User: How can a small helical binder hold a surface where aromatic rings lie among charged side chains and exposed backbone? The target is Group-specific protein, from Bacillaceae.

Target sequence: MELPNGVTGFYEGNDEPPKMDSKQLKTLCFNYVKTNSGKILEVWEPREGTNFFNIEVNIQDRLFHILLNEHYPLLAFASDVTFAQINFIDEPLLSELFSSSYNVLKAEDLNNPLFVDQINNLNKAEVAQIKYWKPQRIGDVIFNFWD

Starting binder: SLSMDERMRREAEKLLEVAEKVLEAAERNGSIPPELREAIREAIEDLREALREDDSADILRAGRELLKLLREA

Predicted starting complex, target first:
């Protein structure tokens, strides 16, 4: 998977990529939880220190997170989210529902190590962050705590 | 369930405890280069300050920096 320029949230000069609108994701999550014995527990906007939206849900007694990159329609599921680690999981039914609007990433792919050919499109500010933080997984670049 | 800010605070507090123990052991046995030990000490103080001020952005930033240094050790 080749990462798109600006995916990390870092950019040069005035070249900030467009921001994703969290309203569509929130609406999809809200409608799903209403019809599937669930609740939205917490919503975290990408503000200080992160480049992703994080919606915590409880659905049929399963607690997990729906993560959306701030700039690209890259969506993932996680069982736990801390600055130390994101535990990526798969939610096949939600993946099918969301795949018409988002590129839903698999935990297996997110857990893959980061290779040089995956970062060819990244800008110099992003490359500097990667050199500094030395992320071990592609998922740690797409969903980061670097700001 | 805990808010994301509370989860980050708890993770930072656990990291601080681990870091203090790692530093104490390294000072006793010399297992970590002096420059890295000093960097860890400074990062511990930064995280302590962020926790005292209860500043979520600074807690996240200082916690990530300390974690990076511990992984290098």
């Amino acid at each position: 998977m080749e990462l798109p320029n600006g995916v990390t949230g870092f950019y040069e000069g005035n070249d900030e990529p467009p921001k994703m609108d969290s309203k569509q994701l929130k609406t999809l999550c809200f409608n799903y939880v209403k019809t599937n014995s669930g609740k939205i527990l917490e919503v975290w906007e990408p503000r200080e220190g992160t480049n992703f939206f994080n919606i915590e849900v409880n659905i049929q007694d399963r607690l997990f997170h729906i993560l959306l990159n701030e700039h690209y329609p890259l969506l993932a599921f996680a069982s736990d989210v801390t600055f130390a680690q994101i535990n990526f999981i798969d939610e096949p039914l939600l993946s099918e529902l969301f795949s018409s609007s988002y590129n839903v990433l698999k935990a297996e792919d997110l857990n893959n190590p980061l290779f040089v050919d995956q970062i060819n499109n990244l800008n110099k500010a992003e490359v500097a962050q990667i050199k500094y933080w030395k992320p071990q997984r592609i998922g740690d670049v797409i969903f980061n705590f670097w700001d | 369930s805990l808010s994301m800010d509370e989860r980050m605070r708890r993770e930072a507090e656990k990291l601080l405890e681990v870091a203090e123990k790692v530093l104490e052991a390294a000072e006793r046995n010399g297992s970590i280069p002096p420059e890295l030990r000093e960097a860890i000490r400074e990062a511990i103080e930064d995280l302590r300050e962020a926790l005292r001020e209860d500043d979520s952005a600074d807690i996240l930033r200082a916690g990530r920096e300390l974690l990076k240094l511990l992984r290098e050790a």

Expert: It has to cover the rings while offering partners to polar groups that lose their water. The binder's first helix lies against target Trp44 and the stretch from Val81 to Ala84, while its third reaches Phe83, Tyr132, Trp133 and Phe145. All structures and outcomes here are computed, with no affinity measured. Each trial is compared with the reference, the best design so far.

User: What does p.Ala57His do in the third helix?

Expert: Computed binding goes down. Ala57 only grazes target Glu48, and histidine rests against it more fully, but binder Met8 loses touch with target Thr82. The added contact may come at the expense of the fit elsewhere.

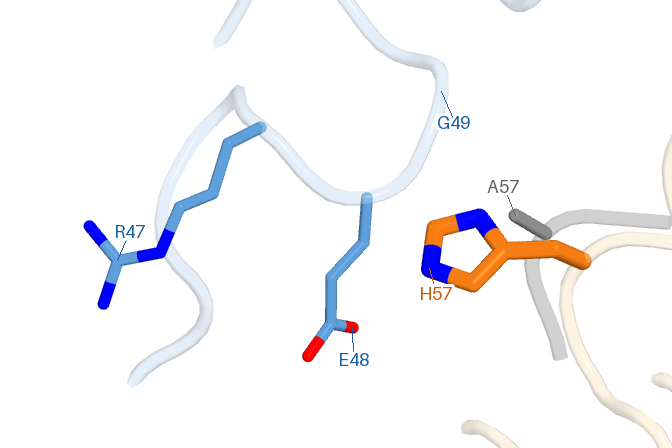
The p.Ala57His swap beside target Arg47, Glu48 and Gly49, with the old side chain gray, the new one orange and target residues blue. These views use one predicted model apiece and draw its polar contacts as dashes; the text goes by what most predictions agree on, which may be fewer bonds.

User: And p.Ala12Met, in the first helix?

Expert: Predicted affinity is much lower. Ala12 sits against target Phe83, and with methionine there the binder cannot be placed reliably. Perhaps the space beside the ring suits only a small side chain.

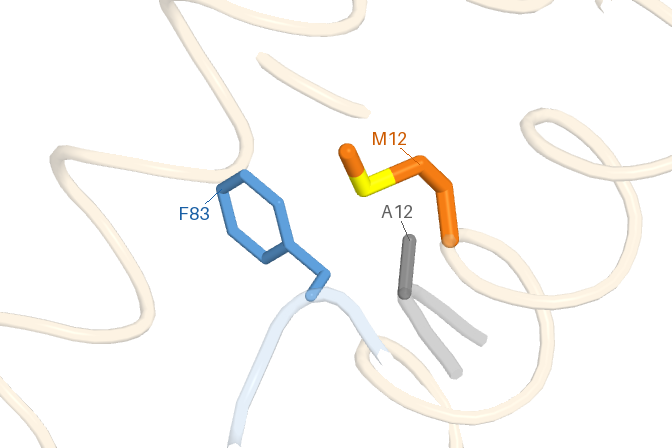
The p.Ala12Met swap near target Phe83.

User: How does p.Asp5Pro fare, early in that helix?

Expert: Computed binding falls sharply. Asp5 merely brushes target Trp44, and the proline variant has no dependable binding geometry. So faint a contact does not explain the loss, though proline removes both a negative charge and a backbone hydrogen-bond donor.

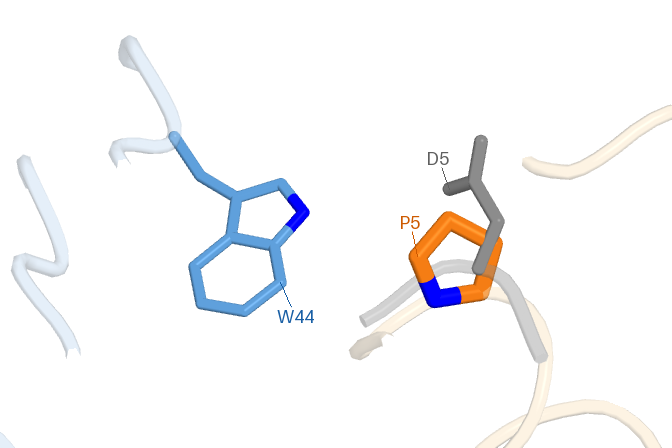
The p.Asp5Pro swap near target Trp44.

User: What about the neighboring pair p.Glu11Asp/p.Ala12Gln?

Expert: Together they give far lower predicted affinity. Glu11 lies along target Thr82, Phe83 and Ala84, with Ala12 also against Phe83, but the variant's placement is uncertain. One side chain shortens as the other grows, and this trial cannot separate their effects.

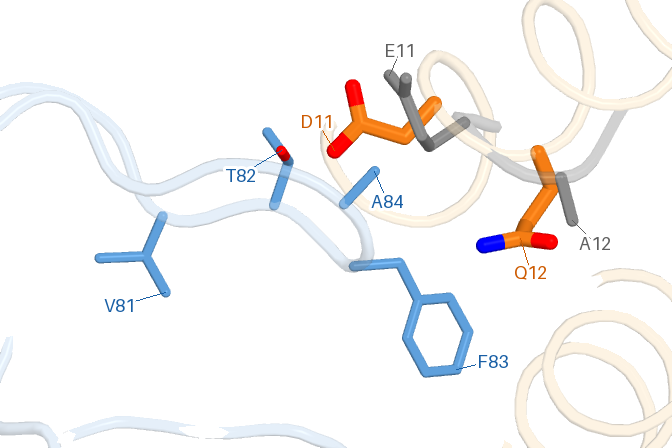
The p.Glu11Asp/p.Ala12Gln swaps beside target Val81, Thr82, Phe83 and Ala84.

User: And p.Glu11Asp alone?

Expert: Computed binding again drops steeply, and no trustworthy arrangement emerges. Aspartate keeps the charge but is one methylene shorter, suggesting that position 11 needs glutamate's reach to lie along the target's Thr82 to Ala84 stretch.

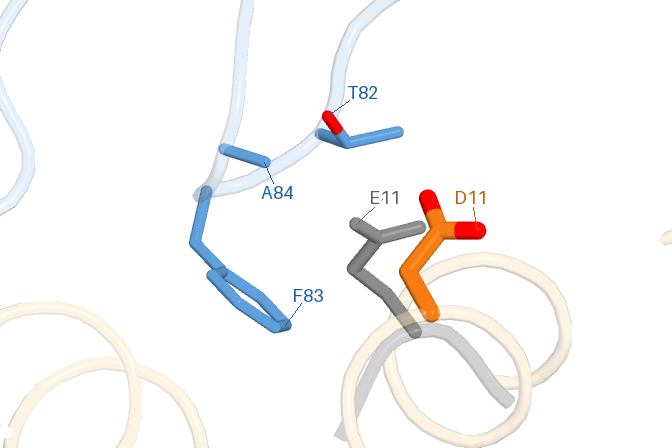
The p.Glu11Asp swap beside target Thr82, Phe83 and Ala84.

User: What happens with p.Ala12Phe/p.Leu15Phe?

Expert: Predicted affinity is far lower. Both original residues touch target Phe83 from successive turns of the first helix. Aromatic rings can pair well, but here the model finds no convincing complex. Crowding is plausible, although neither swap can be singled out.

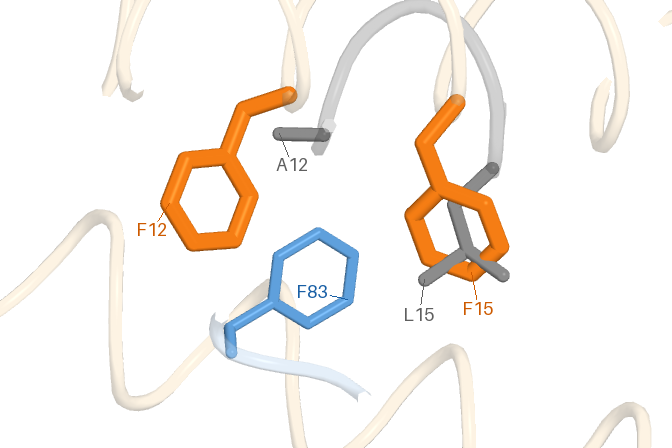
The p.Ala12Phe/p.Leu15Phe swaps near target Phe83.

User: What about p.Arg7Phe/p.Ala57Tyr, in the first and third helices?

Expert: Computed binding goes down a long way, leaving the binder's position unresolved. Arg7 forms a salt bridge with target Glu56 and a hydrogen bond to His65, which phenylalanine cannot reproduce. Tyrosine adds bulk where Ala57 skims target Glu48. Either or both could be responsible.

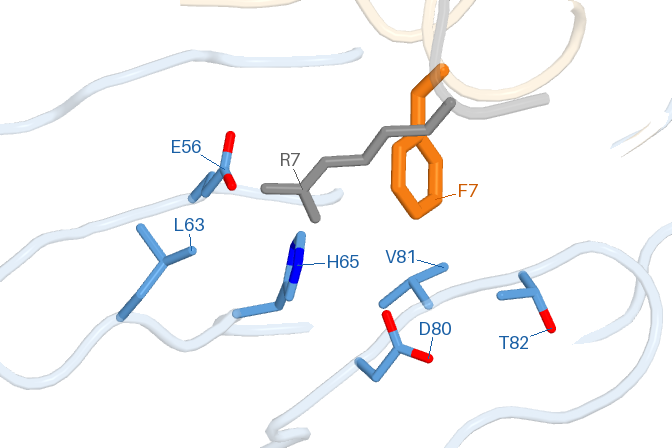
The p.Arg7Phe swap amid target residues including Glu56, His65 and Val81.

User: How does p.Ala12Leu compare?

Expert: It leaves predicted affinity much lower, with no reliable fit to replace alanine's contact with target Phe83. Leucine and methionine are both hydrophobic and comfortable in helices, so size is their likely shared problem.

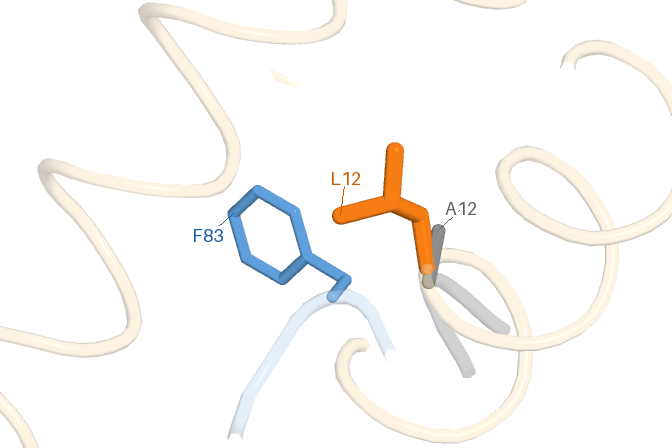
The p.Ala12Leu swap near target Phe83.

User: What does p.Met8Tyr do in the first helix?

Expert: Computed binding goes up, and this becomes the reference. Methionine touches target Thr82, Phe83 and Phe145, and tyrosine keeps the two phenylalanines. Binder Glu11 also trades its packing against target Ala84 for hydrogen bonds to Thr82 and the backbone of Phe83 and Ala84. The rigid ring may suit these aromatic neighbors and help seat the helix.

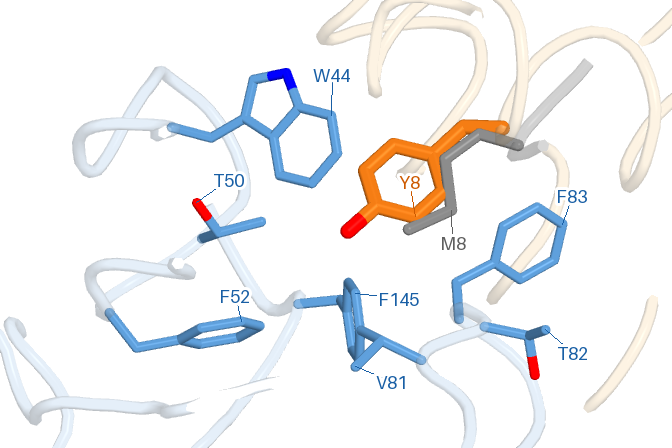
The p.Met8Tyr swap among target residues including Trp44, Thr82, Phe83 and Phe145.

User: With Tyr8 in place, what does p.Glu11Thr do?

Expert: Predicted affinity is lower. Threonine still touches target Thr82 and Phe83 but makes none of glutamate's hydrogen bonds, probably because it is too short. Binder Ala12 and Leu15 also come away from Phe83, and Tyr8 from Phe145.

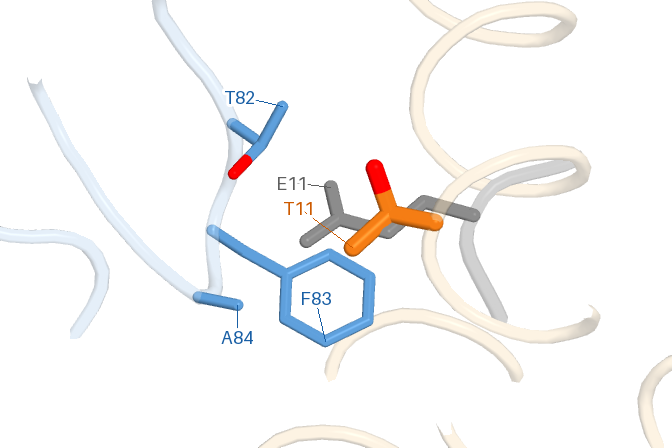
The p.Glu11Thr swap beside target Thr82, Phe83 and Ala84.

User: And p.Ser31Glu/p.Leu60Ile, in a loop and the third helix?

Expert: The pair raises computed binding and is carried forward as the reference. Position 31 has no lasting target contact with either residue. In the outgoing reference, Leu60 touches target Gly49 and Phe83, whereas isoleucine touches Phe83 and Phe145. Binder Met4 also picks up target Val81, and Tyr8 picks up Thr82. Isoleucine's branching may fit the rings better, but neither swap is tested alone.

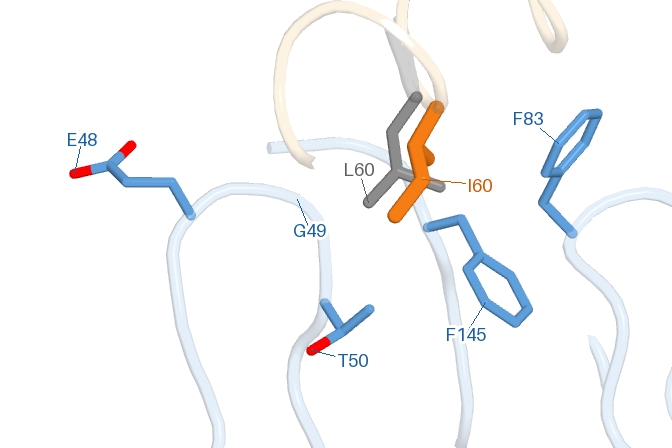
The p.Leu60Ile swap near target residues including Gly49, Phe83 and Phe145.

User: What does p.Arg64Ala do further along the third helix?

Expert: Computed binding goes down. Arginine lies against target Phe83, Trp133 and Phe145 and hydrogen-bonds to the Phe83 backbone, while alanine keeps only Trp133. Binder Tyr8, Ile60 and Leu67 lose Phe83 too, so the long side chain appears to help organize the packing around that ring.

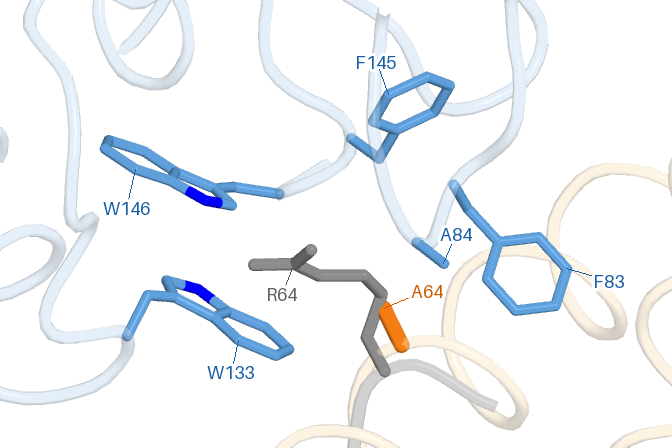
The p.Arg64Ala swap near target residues including Phe83, Trp133 and Phe145.

User: What about the combination p.Glu11Thr/p.Arg64Ala?

Expert: Predicted affinity is far lower. Both positions lose their hydrogen bonds to the target loop around Phe83, and binder Leu67 leaves that ring. Binder Met4 gains a backbone hydrogen bond to target Glu42, and Asp5 and Tyr8 settle against Trp44, but these additions apparently cannot compensate.

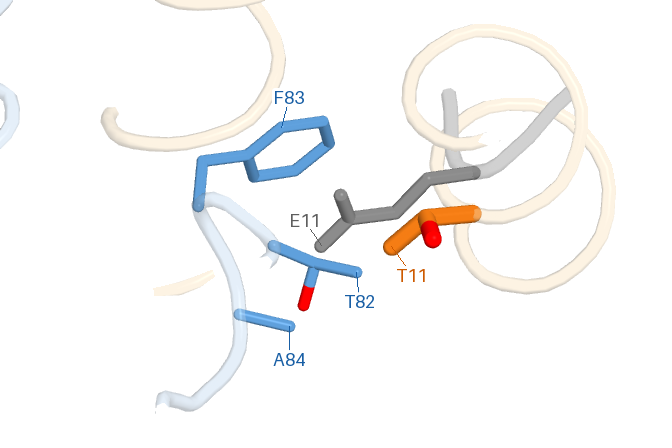
The p.Glu11Thr swap beside target Thr82, Phe83 and Ala84.

User: And p.Glu11Thr by itself on the present reference?

Expert: Computed binding drops heavily, even with Arg64 intact. Threonine again keeps contact with target Thr82 and Phe83 without the hydrogen bonds, and binder Leu15 loses Phe83. The contacts do not explain why the penalty is larger than on the earlier reference.

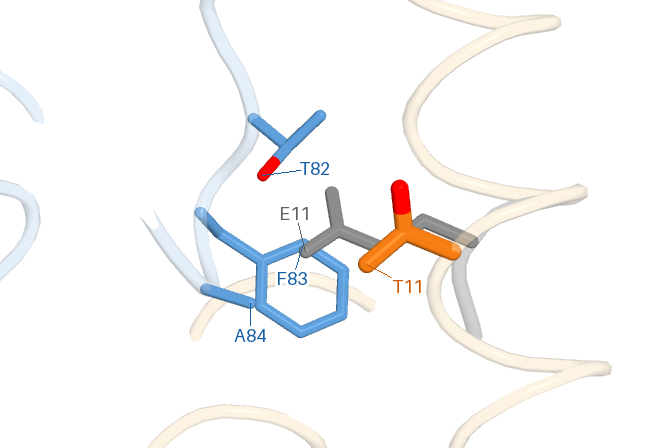
The p.Glu11Thr swap alone, near target Thr82, Phe83 and Ala84.

User: What does p.Ser1His do at the binder's amino terminus?

Expert: Predicted affinity is higher, making this the new reference. Serine hardly reaches target Glu42, whereas histidine rests on Leu41 and hydrogen-bonds to Glu56. Binder Met4 gains packing and a backbone hydrogen bond with Glu42, and Asp5 meets Trp44. A ring that can also donate a hydrogen bond seems well suited to this partly greasy, partly acidic edge.

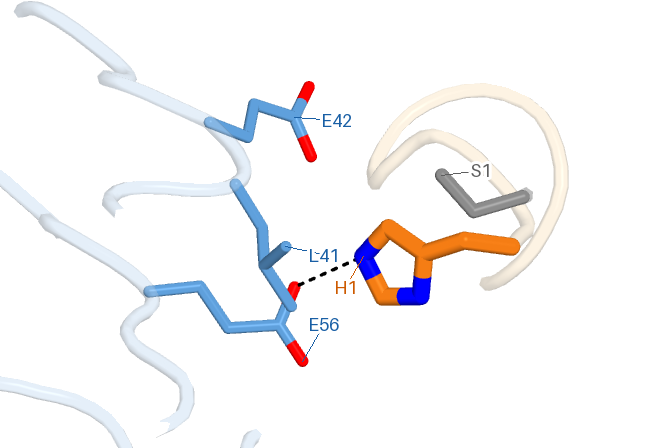
The p.Ser1His swap beside target Leu41, Glu42 and Glu56.

User: How does p.Glu11Ala fare on that reference?

Expert: Computed binding goes down markedly. Alanine touches only target Phe83, giving up Thr82 and the hydrogen bonds to the Phe83 and Ala84 backbone. Binder Arg7 also loses a salt bridge with target Glu42, and Ala57 leaves Glu48. Together with aspartate and threonine, this suggests that the position needs both length and an acceptor at the tip.

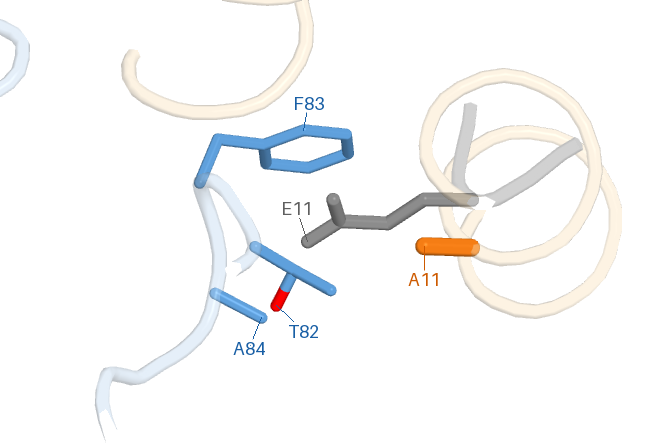
The p.Glu11Ala swap beside target Thr82, Phe83 and Ala84.

User: And p.Asp5Ala?

Expert: Predicted affinity is much lower. In this reference, Asp5 lies against target Trp44 and forms a salt bridge with Arg47, while alanine holds no consistent contact. The binder shifts, with His1 leaving target Leu41 and Met4 leaving Glu42, though Arg7 gains Trp44 and Arg64 bonds to the Ala84 backbone. Both alanine and proline remove the carboxylate, which may help position this end of the helix.

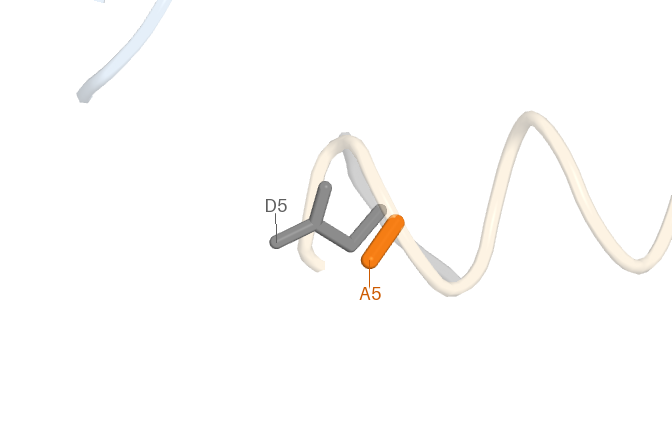
The p.Asp5Ala swap with the old binder laid onto the new pose, where no target residue is close enough to be drawn.

User: Which design comes out best overall?

Expert: The one carrying p.Ser1His/p.Met8Tyr/p.Ser31Glu/p.Leu60Ile. Its predicted affinity is far higher than the starting binder's, and its interface is modelled with confidence.

Final binder: HLSMDERYRREAEKLLEVAEKVLEAAERNGEIPPELREAIREAIEDLREALREDDSADIIRAGRELLKLLREA

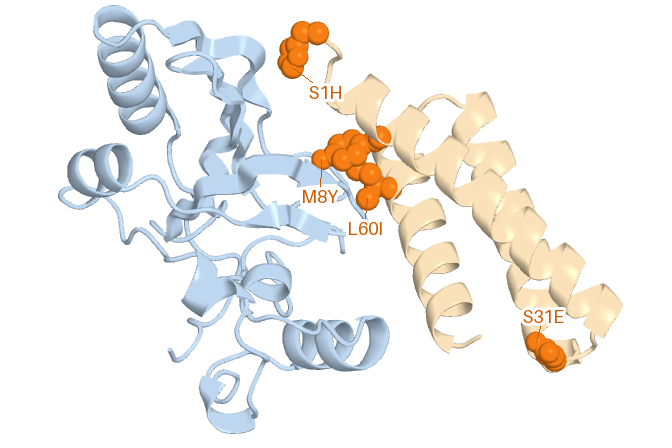
The whole final complex, with the target pale blue, the binder pale orange and side chains that differ from the start as orange spheres.

User: So what does this target want from a binder?

Expert: The predictions favor a close fit around target Phe83, with hydrogen bonds to the backbone there. On the binder, that means a long acceptor, glutamate, at 11, a long donor, arginine, at 64, and a small alanine at 12. Leu15, Ile60 and Leu67 supply hydrophobic cover, although Ile60 is favored only in company with Glu31. Position 8 suits tyrosine, which finally lies against target Trp44, Thr82 and Phe145.

At the edge, the predictions favor binder His1 against target Leu41 and Glu56, and an acidic Asp5 facing Arg47. Binder Arg7 pairs with target Glu42 and Glu56, and binder Glu65 and Lys68 cover target Tyr132 and Trp133, but their individual contributions are untested. The changes to avoid, by these predictions, are shortening 11 or 64, adding bulk at 12 or 57, and removing the carboxylate at 5.